An arginine on a surface loop of the growth inhibitor PemK, from Actinomycetes, is the most distinctive residue of this binding site. Here a helical minibinder of 90 residues is altered against that target, one mutant at a time. All structures and shifts in binding come from a computer model judging predicted interfaces, and none is measured.

Target sequence: MRGDVYRLRAPKDARGHEQSGSRYAVVVQSDDLPLSTWIVAPTSTGRRAASFRPEIEIGSGTTRVLVEQLTVIDPQQRLGEFVGRLSTSELQDVDTALRAVLALD

Starting binder: MSDEEFREFARELIKRYIKKIEDEEDKRIARKMLRNAGNSSKALLDALLFAVSEDVPELTEEEKEVIRKFARKYGGMLENHAIQIGLLPS

Modelled complex:
């Protein structure tokens, strides 16, 4: 659950902000919360590196987690296949970025 | 180098490298980080690392050593970011 990485699909109606550049989503919500909508951070290889965009290894390459672009999604609509899980250190980097982005540090 | 000397160094270098940023949203982010940093050395380092992240080979060795010193000083997320962009060894 938390730290799981899924393929991210384009929005069903494709209106407004289309996520054509985002390939994956990282689940960041607490495992203790049985939510029907999921809180995720999308990934991108095309966005500039930043302190709040930690790098992860997924599939055959490196990508950046766009922690500043947290979103709530319907997993049935927006998530494809499970592609992997963040390492402990990768999830710690995402947690550090979450605290910074949300002013909780 | 003192924190005040670092802040002046950082502001000048950020302004130089903002001009090189091609993505308009990233350029806007960098400008806003610079404005919002004020006299915070830590915030100026964050803005500096963001601004130079795609142009690290263009930095002089002296500039790199100043950035490395302050990235190590603050540690944490900023040091990790310096590692990710190739200023510090992983």
């Amino acid at each position: 659950m938390r730290g799981d990485v899924y393929r991210l699909r384009a929005p069903k109606d494709a209106r407004g902000h289309e996520q054509s550049g985002s390939r994956y989503a990282v689940v960041v919500q607490s495992d203790d919360l049985p939510l029907s909508t999921w809180i995720v951070a999308p990934t991108s290889t095309g966005r500039r590196a930043a302190s709040f965009r930690p790098e992860i290894e997924i599939g055959s390459g490196t990508t950046r987690v766009l922690v500043e672009q947290l979103t709530v999604i319907d997993p049935q609509q927006r998530l494809g296949e499970f592609v992997g899980r963040l390492s402990t250190s990768e999830l710690q980097d995402v947690d550090t970025a979450l605290r910074a982005v949300l002013a909780l540090d | 180098m003192s924190d005040e000397e670092f802040r002046e160094f950082a502001r000048e270098l950020i302004k130089r490298y903002i001009k090189k940023i091609e993505d308009e949203e990233d350029k806007r982010i960098a400008r806003k980080m610079l404005r919002n940093a004020g006299n915070s050395s830590k915030a100026l380092l964050d803005a500096l690392l963001f601004a130079v992240s795609e142009d690290v080979p263009e930095l002089t060795e002296e500039e790199k050593e100043v950035i490395r010193k302050f990235a190590r000083k603050y540690g944490g997320m900023l040091e990790n970011h310096a590692i990710q962009i190739g200023l510090l060894p992983s």

The arginine is the target's Arg48, in a loop running from Arg47 to Pro54. Every change is made in the binder, and each mutant is built on and compared with the reference, the best design up to that point.

Problem. Is S53E predicted to improve on the reference?

Solution. No, it is a large step backward. Ser53, in the binder's third helix, donates or accepts a hydrogen bond with the target's Arg48. Glutamate might seem a natural partner for arginine, but the mutant cannot be placed on the target with confidence. No contacts can be read from it, so a poor fit for the longer, charged side chain is only a guess.

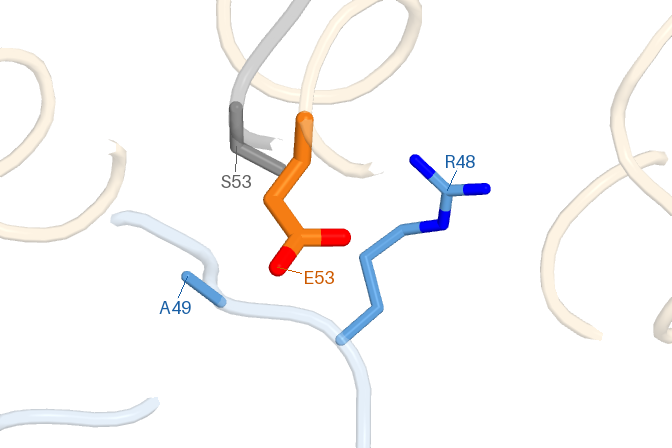
S53E beside the target's Arg48 and Ala49, with the old side chain in gray, the new one in orange and target residues in blue. Each close-up shows one of several predicted models, with close polar atoms joined by dashes; the text follows the consensus of the predictions, so the two can differ.

Problem. Is the predicted effect of H81L beneficial, detrimental or neutral?

Solution. Beneficial. His81, in the binder's fifth helix, rests against the target's Ala49, Ala50 and Ser51, and leucine keeps the same neighbours. This stretch of small, uncharged residues probably suits a nonpolar side chain better than a polar ring. H81L enters the reference.

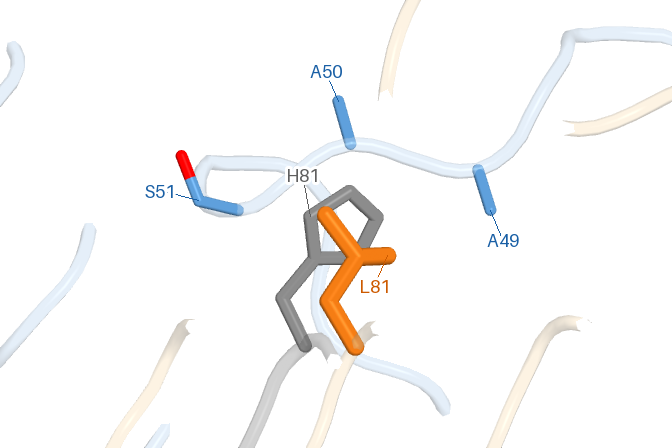
H81L with the target's Ala49, Ala50 and Ser51.

Problem. Can S53M be made without a predicted loss of binding?

Solution. No, binding is expected to drop sharply. Methionine gives up the serine's hydrogen bond to the target's Arg48, and again no reliable binding arrangement emerges. As methionine is uncharged, the earlier loss with glutamate is unlikely to be a matter of charge alone.

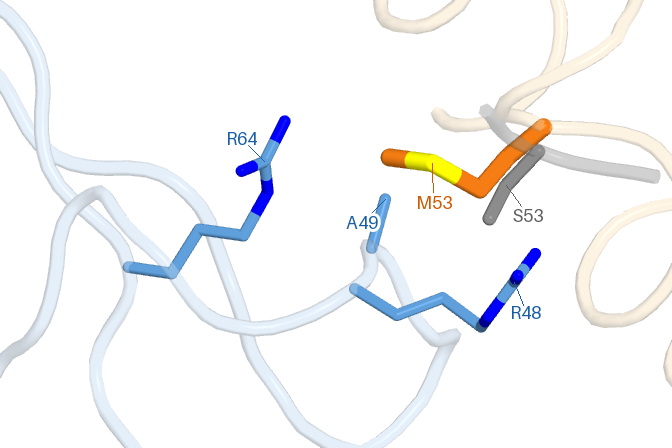
S53M near the target's Arg48, Ala49 and Arg64.

Problem. Does D26W show higher predicted affinity than the reference?

Solution. No, much lower. Asp26, in the binder's second helix, forms salt bridges with the target's Arg47 and Arg53 and lies against Arg48. Tryptophan touches Arg48 and Arg53 but cannot pair with their charges. The binder's Ile21 also leaves Arg48, while its Gln84 reaches the target's Arg64. The lost salt bridges are the likeliest cause.

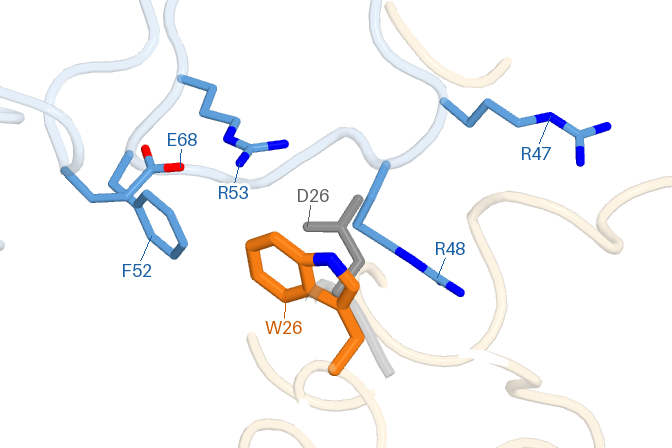
D26W among the target's Arg47, Arg48, Phe52, Arg53 and Glu68.

Problem. In the prediction, is A51Q better, worse or tied?

Solution. Far worse. The binder's Ala51, in the third helix, hydrogen-bonds to the target's Arg48 through its backbone in the starting design. Its side chain only grazes that arginine, as does the glutamine, so the contacts do not explain the loss.

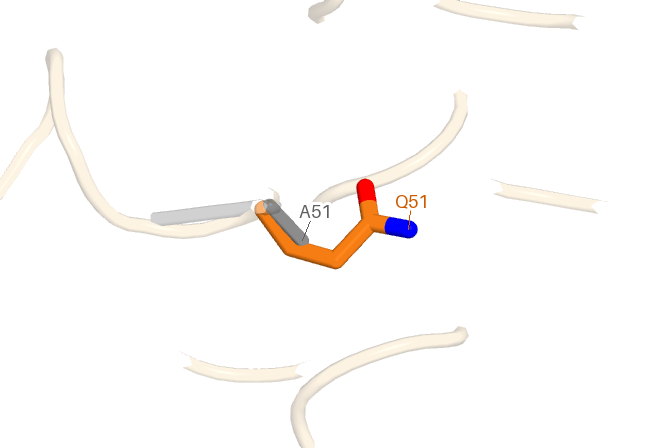
A51Q, with no target residue near enough to be drawn.

Problem. Would I21V/D26E be expected to outdo the reference?

Solution. No, the two are roughly equal. Valine, in a binder loop, leans on the target's Arg48 as Ile21 does. Glu26 retains the aspartate's salt bridges to the target's Arg47 and Arg53 and its contact with Arg48. Both changes preserve the original chemistry, which fits the tie, and neither is kept from this mutant.

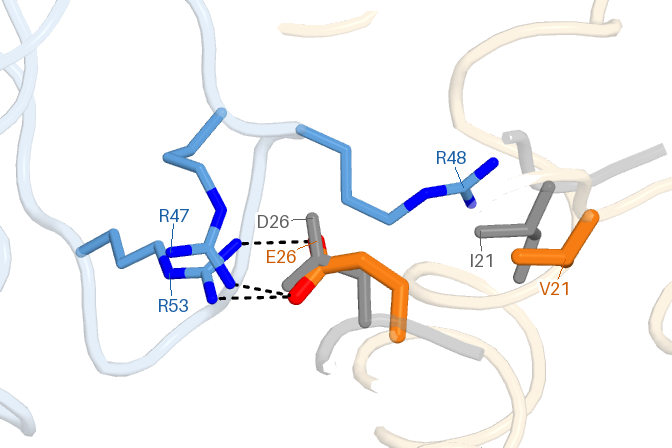
I21V/D26E with the target's Arg47, Arg48 and Arg53.

Problem. Which label fits the prediction for E25Y/L81I: beneficial, detrimental or neutral?

Solution. Neutral. Glu25, in the binder's second helix, pairs with the target's Arg47 in the starting design but only brushes Arg47 and Gln69 in the reference. Tyrosine settles against Arg47. Ile81 holds on to the target's Ala50 and Ser51 but lets go of Ala49. Elsewhere, the binder's Ile29 meets the target's Phe52, and its Met77 parts from Thr96. Gains and losses may cancel, and the reference stays.

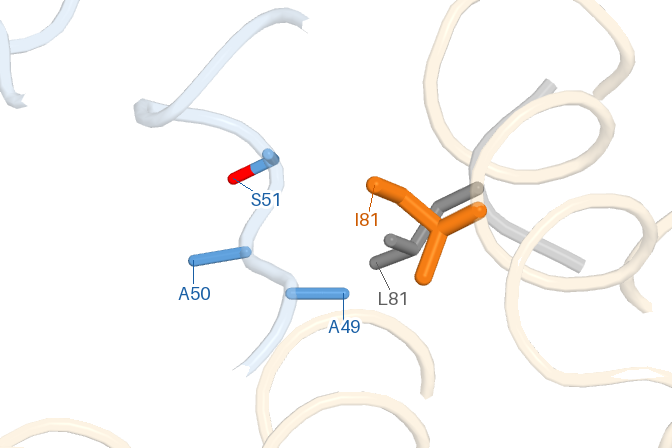
The L81I change with the target's Ala49, Ala50 and Ser51.

Problem. Is E54L safe to make, as far as predicted binding goes?

Solution. No, binding likely drops. Glu54, in the loop after the binder's third helix, both lies along the target's Arg48 and forms a salt bridge with it. Leucine keeps the touch without the charge. The binder's Asp26 picks up a bridge to Arg48, apparently not enough to compensate, and its Met77 loses the target's Thr96. An acid seems useful at position 54.

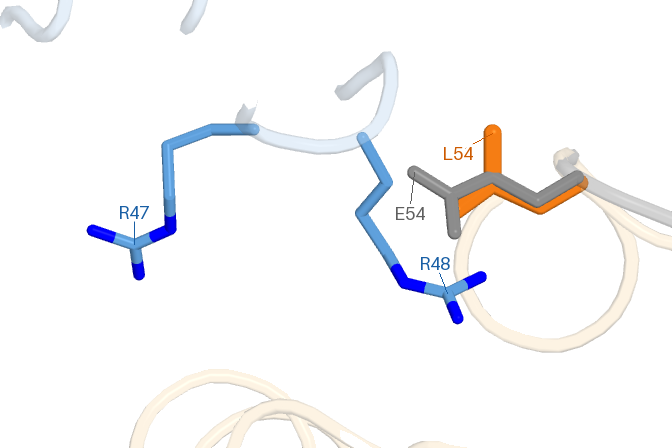
E54L beside the target's Arg47 and Arg48.

Problem. Is modelled affinity enhanced by L81Q?

Solution. No, it is diminished. Glutamine covers the target's Ala49, Ala50 and Ser51 as leucine does, and even adds a hydrogen bond to the backbone of Ala49. A plausible reading is that the bond does not repay the cost of taking a polar amide out of water and setting it on a largely nonpolar patch.

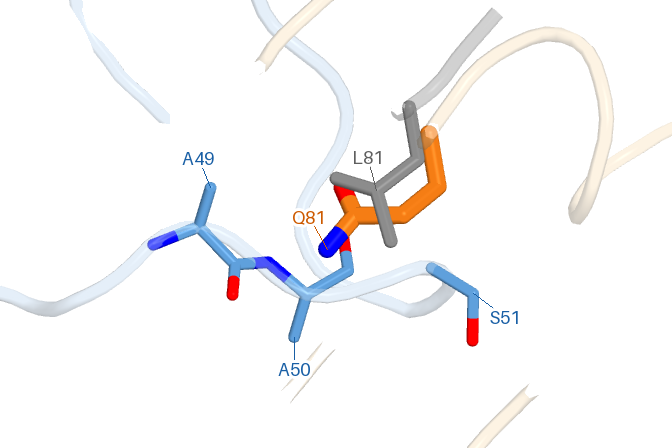
L81Q against the target's Ala49, Ala50 and Ser51.

Problem. How is D26E/S53A predicted to compare: better, worse or a tie?

Solution. Better. Glu26 maintains the salt bridges to the target's Arg47 and Arg53 and the contact with Arg48. Ala53 gives up the serine's hydrogen bond and only skims the target's Arg48 and Ala49, so that bond appears dispensable. D26E was part of an earlier tie, which hints at a role for the alanine, but neither change is tested alone and the credit belongs to the pair. Both are carried forward.

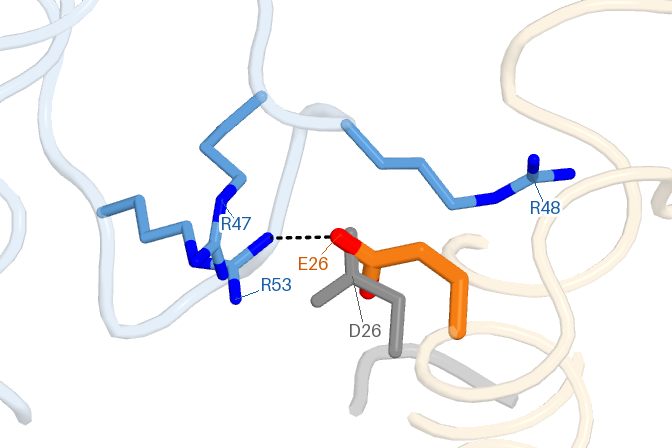
The D26E change with the target's Arg47, Arg48 and Arg53.

Problem. Does the model see E26A/A53M as an improvement?

Solution. No, as a major setback. Ala26 still touches the target's Arg48, but the salt bridges to Arg47 and Arg53 are gone. Met53 presses on the target's Arg48 and Ala49 where alanine hardly reaches, and the binder's Ile21 loses Arg48. Either change could be responsible, since removing the acid at 26 and placing methionine at 53 have each fared badly before.

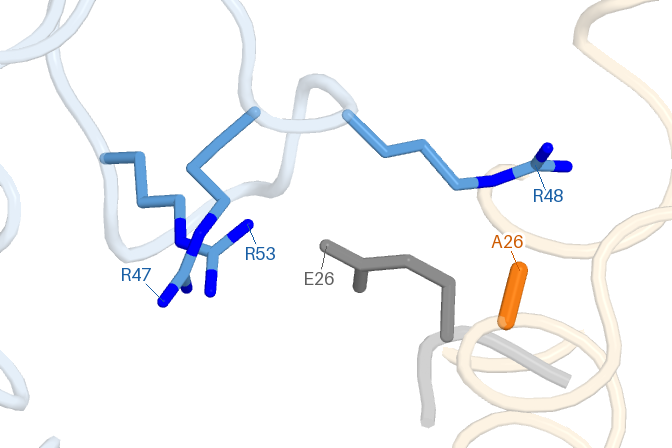
The E26A change with the target's Arg47, Arg48 and Arg53.

Problem. Should the computed effect of I21L be called beneficial, detrimental or neutral?

Solution. Detrimental. The binder's Ile21 rests on the target's Arg48, whereas leucine makes only glancing contact. The binder's Ala53 moves against Arg48, and its Glu26 trades the bridges to the target's Arg47 and Arg53 for one to Arg48. Isoleucine and valine both branch next to the backbone, and that shape may help hold the arginine in position.

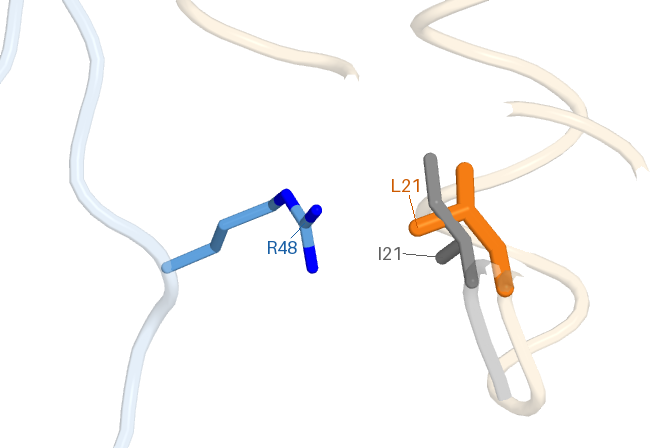
I21L next to the target's Arg48.

Problem. Can E26K be introduced with no expected cost to binding?

Solution. No, predicted binding falls steeply. Lysine puts a positive charge where glutamate pairs with the target's Arg47 and Arg53 and touches Arg48. The model finds no trustworthy placement for this binder. Repulsion from the arginines is the natural inference, and it agrees with the losses whenever this acid is removed.

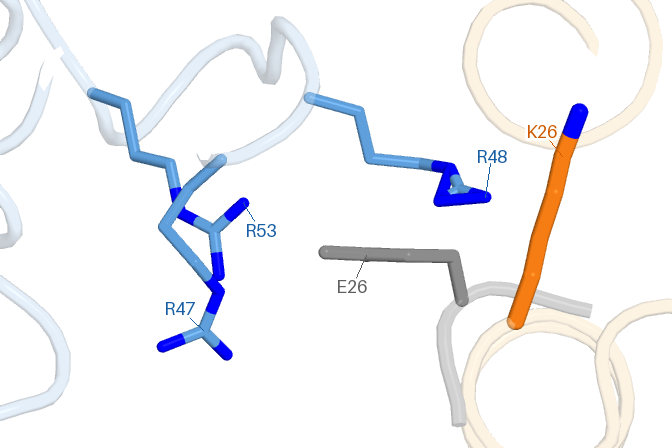
E26K with the target's Arg47, Arg48 and Arg53.

Problem. Does A53V/L81I raise predicted affinity above that of the reference?

Solution. No, it lowers it greatly. Val53 bears on the target's Arg48, which alanine merely brushes, and Ile81 again keeps the target's Ala50 and Ser51 while losing Ala49. Because L81I appeared in a tie, suspicion falls on valine, which is bulkier than alanine and less at home in a helix. The pair does not settle the matter, however.

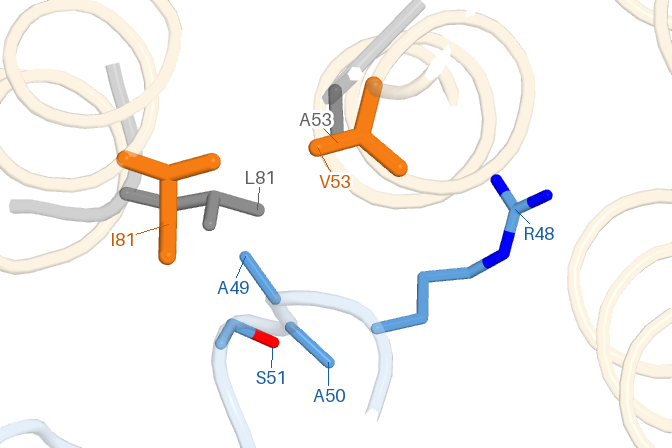
A53V/L81I with the target's Arg48, Ala49, Ala50 and Ser51.

Problem. Better, worse or tie: what is the prediction for M77P?

Solution. Better. Met77, in the binder's fifth helix, touches the target's Ser51 and Thr96, and proline retains only Thr96. The contacts do not account for the gain. Proline often disrupts helices but can sit well near their start, so it may stiffen the backbone here. M77P joins the reference.

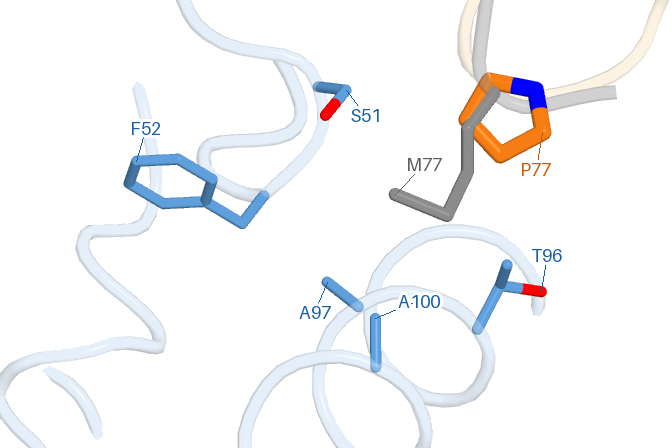
M77P near the target's Ser51, Phe52, Thr96, Ala97 and Ala100.

Problem. Is A53Y a predicted advance on the reference?

Solution. No, a step backward. Tyrosine turns alanine's faint contact with the target's Arg48 and Ala49 into a firm one and hydrogen-bonds to Arg64. However, the binder's Ala51 loses its backbone hydrogen bond to Arg48, and its Glu54 loses both the contact and the salt bridge. The ring seems to disturb the setting of Arg48. Its new bond may explain why it costs less than the smaller glutamate or methionine.

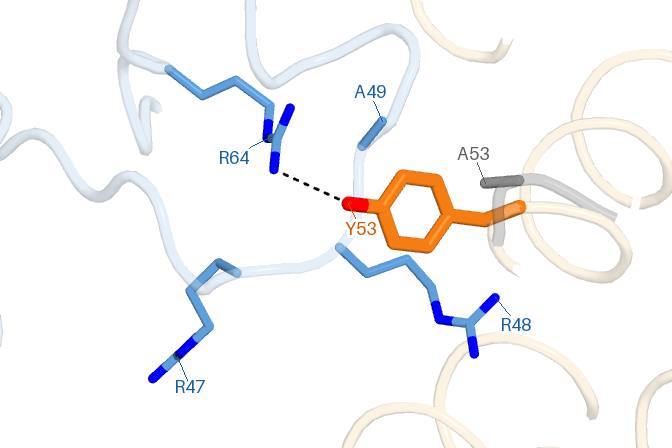
A53Y among the target's Arg47, Arg48, Ala49 and Arg64.

Problem. Does the model make L81S beneficial, detrimental or neutral?

Solution. Detrimental. Leucine covers the target's Ala49, Ala50 and Ser51, while the short serine scarcely reaches the latter two. The binder's Gln84 gains contact with Ala49 and hydrogen bonds to the target's Arg64 and the backbone of Arg53. As with glutamine at 81, added polar bonds seem a poor substitute for nonpolar cover.

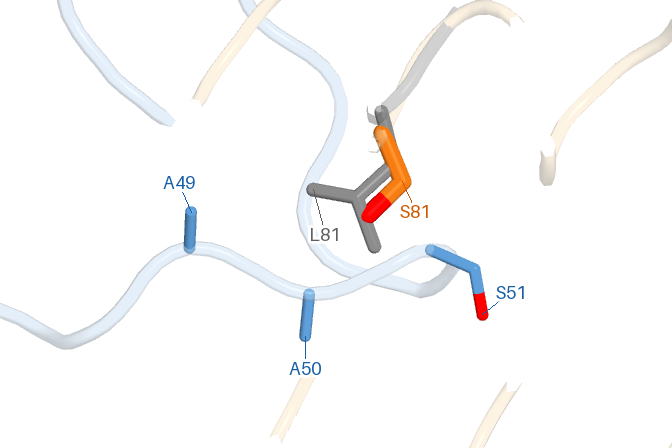
L81S with the target's Ala49, Ala50 and Ser51.

The best design overall carries D26E/S53A/M77P/H81L. It is predicted to bind far better than the starting binder, with a confidently modelled interface.

Final binder: MSDEEFREFARELIKRYIKKIEDEEEKRIARKMLRNAGNSSKALLDALLFAVAEDVPELTEEEKEVIRKFARKYGGPLENLAIQIGLLPS

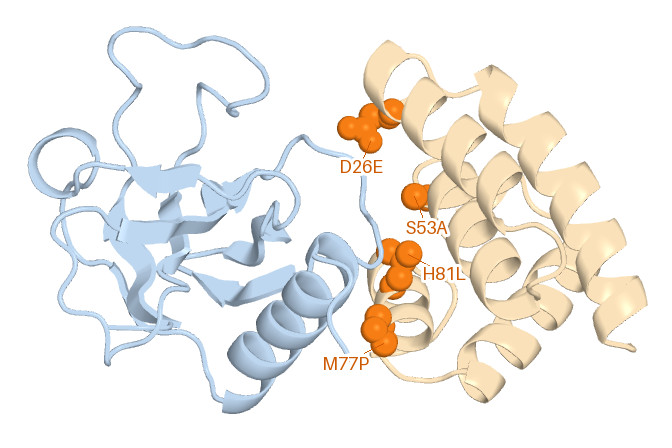
The whole final complex, with the target in pale blue, the binder in pale orange and the side chains that differ from the start as orange spheres.

For this target, the predictions favor a binder that surrounds Arg48. The binder's Ile21 and Phe50 rest against it, the backbone at positions 50 and 51 hydrogen-bonds to it, and Glu54 pairs with its charge. Binder position 26 needs an acid, aspartate or glutamate, for the target's Arg47 and Arg53. The binder's Glu25, Asp46 and Gln84 add contacts with the target's Arg47, Ser51 and Glu55, respectively.

Elsewhere on the binder, the predictions prefer leucine at 81 over the target's Ala49 to Ser51, proline at 77 beside the target's Thr96, and small side chains at 51 and 53. They argue against a neutral or positive residue at 26, leucine at 21 or 54, a polar residue at 81, and added bulk at 51 or 53, even when the change brings a new hydrogen bond.